Researcher: The target is transcription elongation factor GreAB from Acanthopleuribacteraceae: MDKVSLLTAIADHFQKEFDLVMKAAMATYEAATHEENRAENKYDTRGLEASYLAESQSKRAQELKLAVQRYRDMKPIVFGEDDPIAQGALITLSSEEGEQDYFLGPVGGGTQIHWNDRFFTIITGASPLGRQLVGSEVGDVVILHGASREREREIIAIA

The starting design is a 94-residue minibinder: MEHIKKYAEIILTGQLQIGAEGNLSSYNDEEIDAMKEIIKKVKDFKELKEFLKEEAKKIVKKYDWNVYDDESIEEFVDDLVADLILLKKLLENQ

Where does it sit?

Modeller: Its fourth helix lies against the target helix bearing E49 and Y52, while its first helix and loops meet target loops around G109, P128 and H145. Every structure and binding outcome here is computed, not measured.

Researcher: Each mutant builds on the incumbent, the best design so far. Tell me if I to L at position 18, G to L at 19 and Y to L at 68 compromise predicted binding.

Modeller: Yes, severely; no reliable complex emerges. In the incumbent, binder I18 rests on target I123, binder Y68 on target P128, and binder G19 grazes target G109 and S127. Leucine may not fit where glycine sat, but any of the swaps could be responsible.

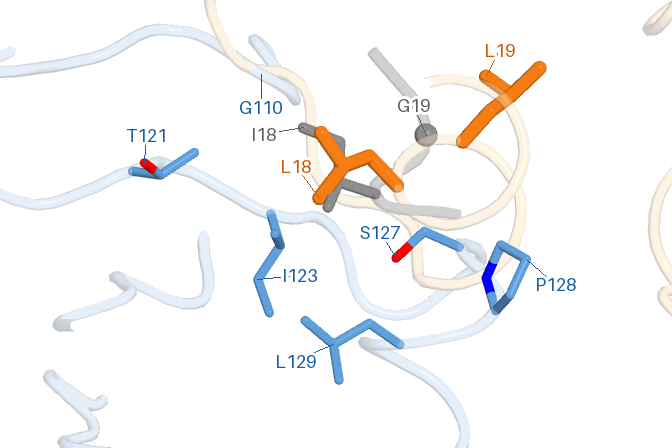
Leucines 18 and 19 overlaid on the earlier pose near target I123 and S127, with old side chains gray, new ones orange and target residues blue. The close-ups each come from a single predicted structure, whose polar contacts are dashed; some don't hold up in repeat predictions, and the text doesn't count them.

Researcher: Does the mutant with L to M at position 16 and E to L at 21 lose predicted affinity?

Modeller: Yes, it does. Position 16 brushes target P128 either way. In the binder's loop, leucine 21 removes a like charge near target E63, but cannot make glutamate's hydrogen bond to the target's G108 backbone. That bond may matter more than the repulsion.

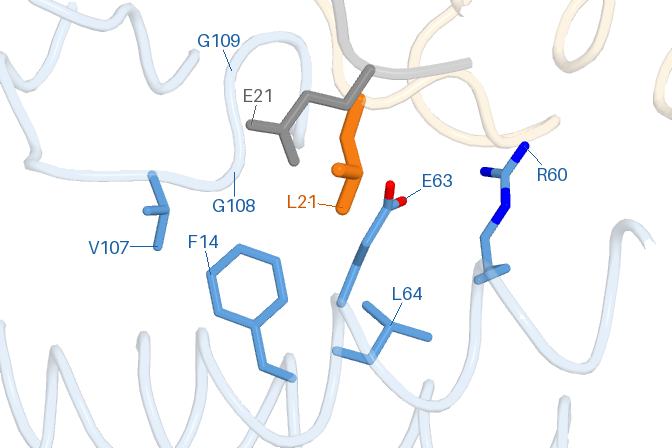
E to L at position 21, near target E63 and G108.

Researcher: With T to Q at position 13, I to K at 18 and D to Y at 79, would modelled binding suffer?

Modeller: Yes, badly, leaving no trustworthy pose. Binder T13 originally packs against target H145. Lysine 18 brings charge to a hydrophobic contact, and tyrosine 79 cannot keep aspartate's salt bridge with target K59. Either could plausibly hurt.

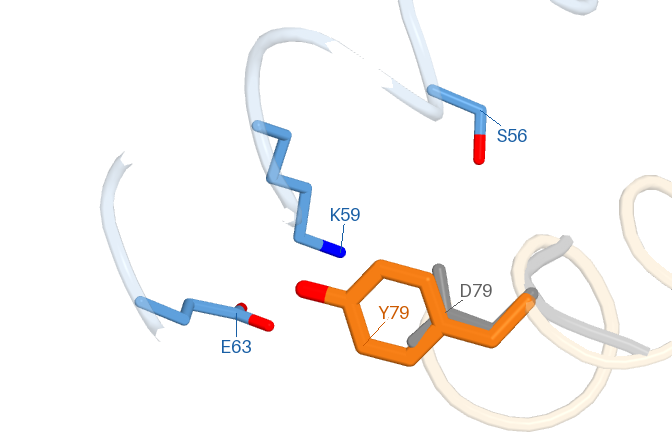
D to Y at position 79, overlaid on the earlier pose near target K59.

Researcher: Tell me if E to P at position 21, Y to H at 68 and D to W at 78 compromise binding in the model.

Modeller: Yes, heavily. Tryptophan 78 spreads across target Y52, E55, S56 and K59, and histidine 68 still meets target P128. But proline 21, lacking a backbone NH, loses the hydrogen bonds to target G108 and G109, which may outweigh the added packing.

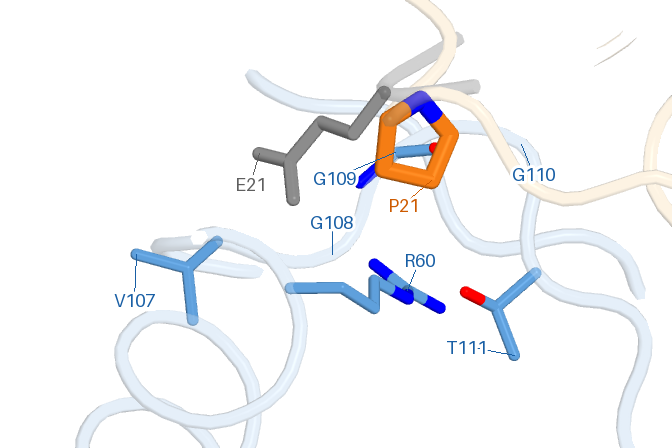
E to P at position 21, beside target G108 and G109.

Researcher: Do F to H at position 45 and L to Q at 90 cost predicted affinity?

Modeller: No, it rises, and this mutant becomes the incumbent. Position 45, in the third helix, only skims target E49 before and after; position 90 makes no lasting contact. Polar residues may suit these spots, but the contacts don't explain the gain.

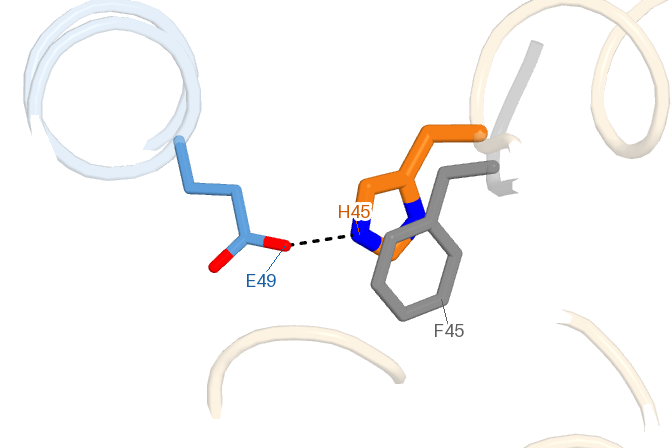
F to H at position 45, beside target E49.

Researcher: With N to D at position 66, D to E at 78 and K to I at 89, would computed binding suffer?

Modeller: No, it would improve, and all three carry forward. Loop residue 66 turns its hydrogen bond with target R131 into a salt bridge. Glutamate 78 bonds to target Y52 through its backbone, while isoleucine 89 touches target L53 less than lysine does. The charge pairing is an appealing explanation, though nothing isolates it.

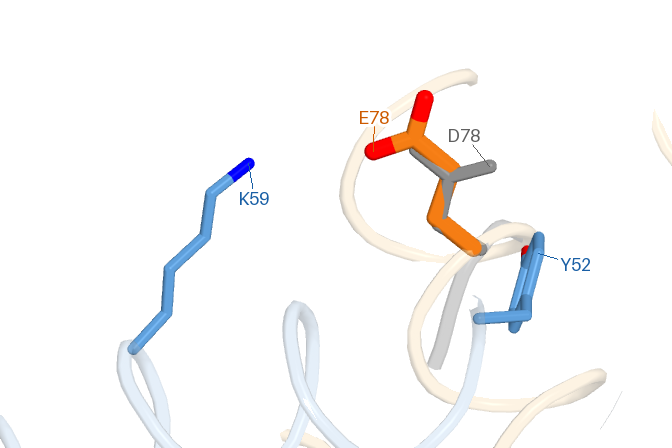
D to E at position 78, near target Y52 and K59.

Researcher: Tell me if E to L at position 9 and E to D at 78 compromise predicted binding.

Modeller: No, it is about the same, so the incumbent stays. Leucine 9, in the first helix, gains only a glancing contact with target A147, and either acid at 78 hydrogen-bonds to target Y52.

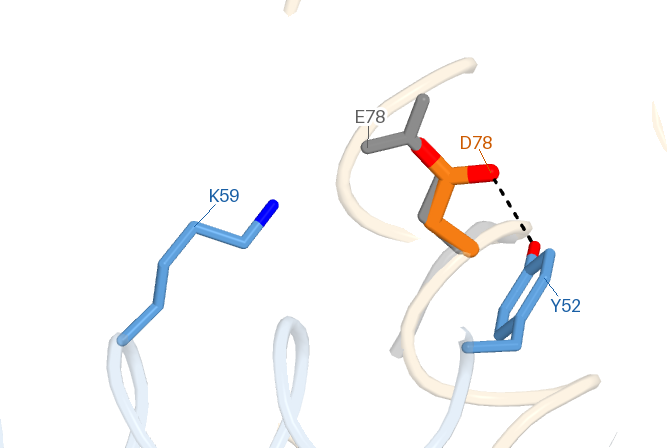
E to D at position 78, near target Y52 and K59.

Researcher: Does the mutant with D to E at position 66 and I to L at 85 lose modelled affinity?

Modeller: No, it is roughly preserved, and the incumbent stands. Leucine 85 keeps target E49 and Y52 but lets go of L53. The longer glutamate 66 loses the salt bridge to target R131, which suggests that bridge is dispensable.

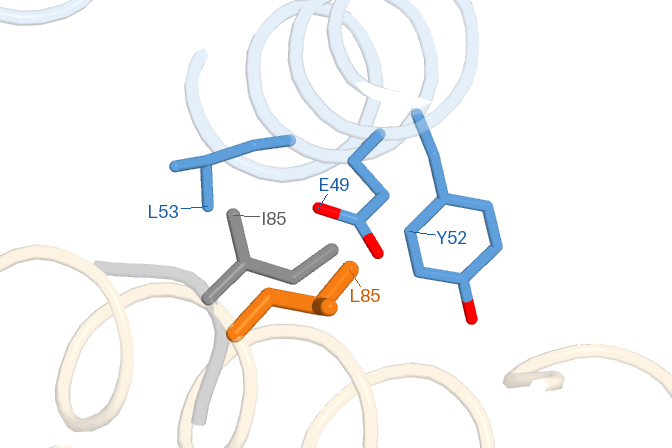
I to L at position 85, beside target E49, Y52 and L53.

Researcher: With K to R at position 46, I to V at 59 and E to D at 78, would predicted binding suffer?

Modeller: No, it would improve, giving a new incumbent. Arginine 46 now just reaches target T45 and L48, and neighbouring binder H45 settles against that L48. Binder position 59 stays off the target, and aspartate 78 bonds to target Y52. Since that last swap made no evident difference earlier, the third-helix swaps seem likelier contributors.

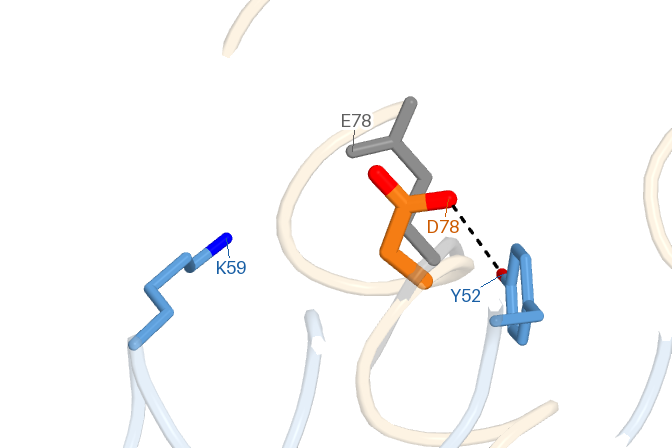
E to D at position 78, with target Y52 and K59.

Researcher: Tell me if A to R at position 20, E to R at 21 and K to E at 88 compromise computed binding.

Modeller: Yes, it weakens. Position 20 still only grazes target G109 and G110. Arginine 21 pairs with target E63, but approaches the positive K59 and gives up the G108 bond. Glutamate 88 forfeits lysine's salt bridge to target E49, and binder V67 and I85 lose some packing. The new charge pair apparently cannot compensate.

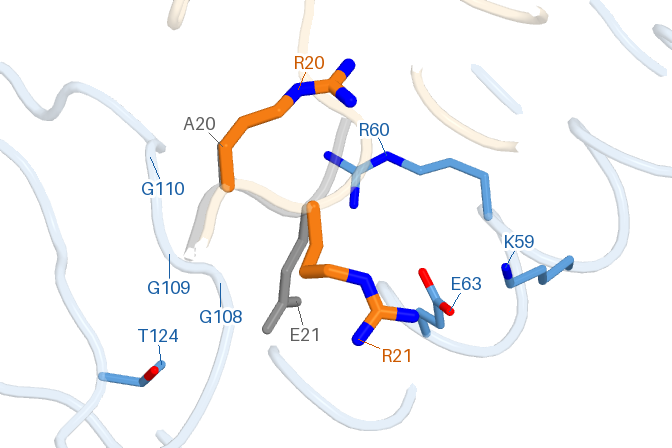
A to R at position 20 and E to R at 21, near target K59, E63 and G109.

Researcher: Do T to K at position 13, E to L at 21 and G to S at 22 cost predicted affinity?

Modeller: Yes, it falls. Lysine 13 still leans on target H145, but leucine 21 again lacks the bond to target G108. Serine 22 loses glycine's backbone bond to target R60, and binder S26 slips off target G110. This loop seems sensitive to change.

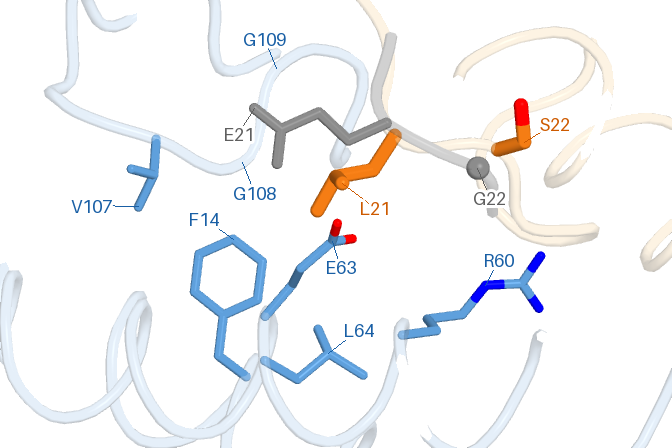
E to L at position 21 and G to S at 22, near target R60 and G108.

Researcher: With D to E at position 78 and A to S at 82, would modelled binding suffer?

Modeller: No, it would hold steady, leaving the incumbent in place. Position 78 keeps a bond to target Y52. Serine 82 replaces alanine's light contacts with a hydrogen bond to target S56, perhaps worth little more than bonding to water.

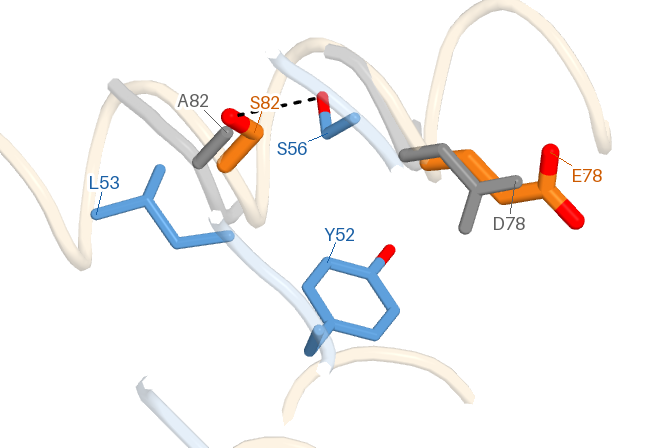
D to E at position 78 and A to S at 82, facing target Y52 and S56.

Researcher: Tell me if L to A at position 16, R to L at 46 and D to S at 78 compromise predicted binding.

Modeller: No, it is essentially intact, and the incumbent remains. Alanine 16 still brushes target P128, leucine 46 drops arginine's faint contacts, and serine 78 bonds to target Y52 through its backbone. Neither arginine 46 nor an acid at 78 looks essential.

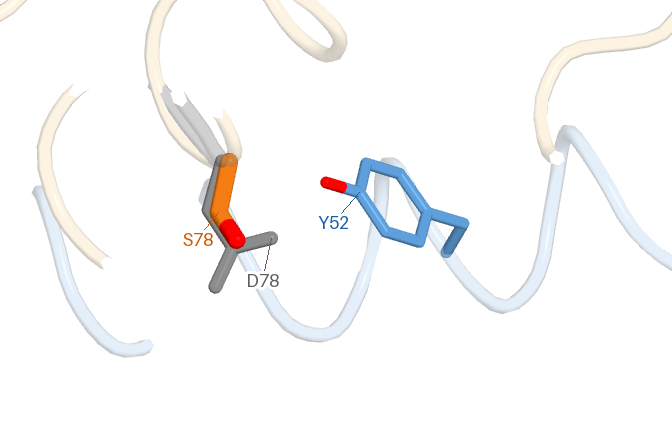
D to S at position 78, beside target Y52.

Researcher: Does the mutant with E to F at position 75 and I to R at 89 lose computed affinity?

Modeller: No, it is about level, so neither swap is kept. Position 75 skims target K59 either way. Arginine 89 trades a light touch on target L53 for packing on A50 and a salt bridge to E49, and binder E92 pairs with the target's R46. But that target arginine also lies near arginine 89, so repulsion may offset the gains.

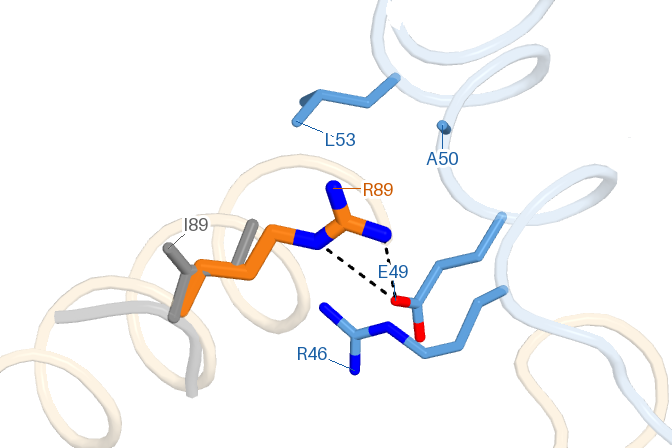
I to R at position 89, near target R46, E49 and A50.

Researcher: With G to A at position 19 and Y to P at 63, would predicted binding suffer?

Modeller: Yes, drastically; no dependable pose remains. Proline removes the ring resting on target H145 and may disrupt the binder's third helix. Alanine may crowd the approach to target G109 and S127, as leucine might, but the two effects can't be separated.

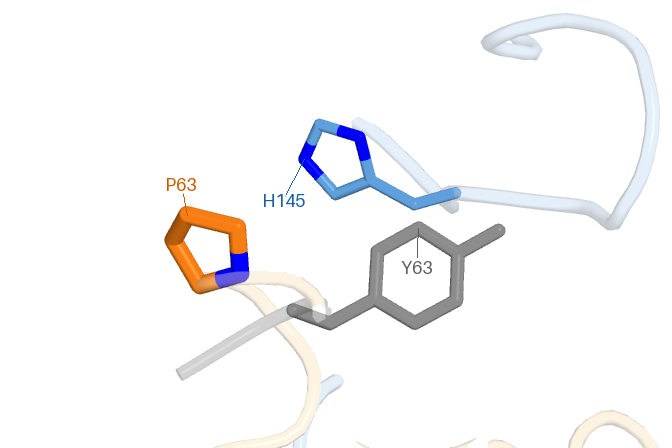
Y to P at position 63, near target H145.

Researcher: Tell me if G to A at position 22 and Y to H at 68 compromise modelled binding.

Modeller: Yes, it declines. Alanine 22 keeps the backbone bond to target R60, and histidine 68 stays on target P128. Binder S26 gains a bond to target Q112, while binder E21 nears the like-charged target E63. These shifts don't clearly explain the loss.

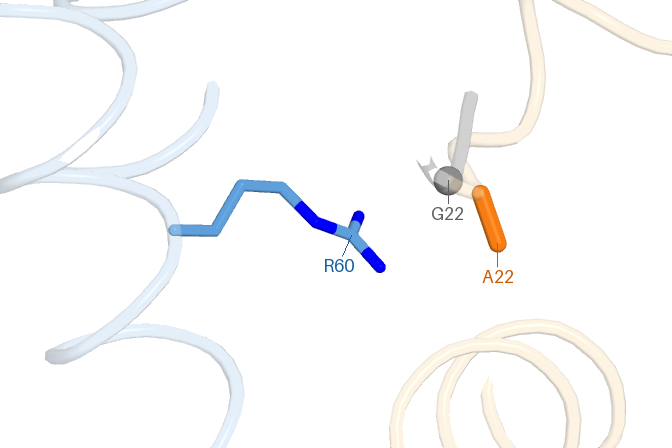
G to A at position 22, beside target R60.

Researcher: Which design comes out best?

Modeller: The incumbent, predicted to bind far better than the start, with a confidently modelled interface. It carries H45, R46, V59, D66, I89 and Q90, with position 78 back to aspartate: MEHIKKYAEIILTGQLQIGAEGNLSSYNDEEIDAMKEIIKKVKDHRELKEFLKEEAKKVVKKYDWDVYDDESIEEFVDDLVADLILLKIQLENQ

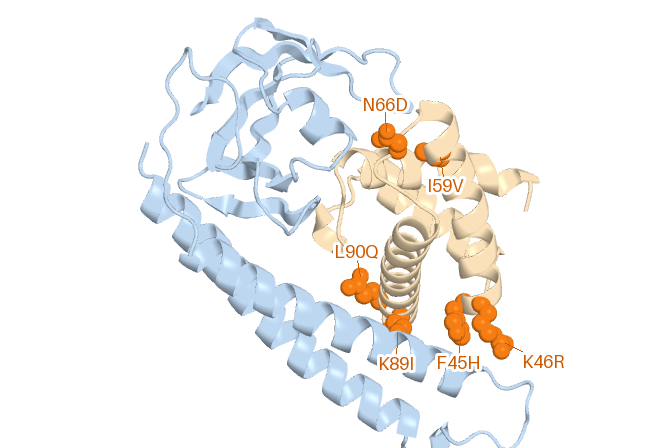
The final complex, with the target pale blue, the binder pale orange and side chains that differ from the start as orange spheres.

Researcher: What does this target want from a binder?

Modeller: The predictions favor keeping binder Q17 hydrogen-bonded to the target backbone at L129 and H145, hydrophobic I18 on target I123, and glutamate 21 against target G108 and G109, with glycines at 19 and 22. They favor aromatics nearby: binder Y63 on target H145, and W65 and Y68 on target P128. Along the target helix, binder H45, V81 and I85 pack around Y52, and a positive residue at 88 complements E49. Position 78 tolerates aspartate, glutamate or serine, and 66 either acid.

They disfavor replacing I18, E21, Y68 or those glycines, and introducing proline at 21 or 63, though these swaps always come with others, so individual blame is uncertain. Extra hydrogen bonds or salt bridges do not by themselves guarantee better predicted binding.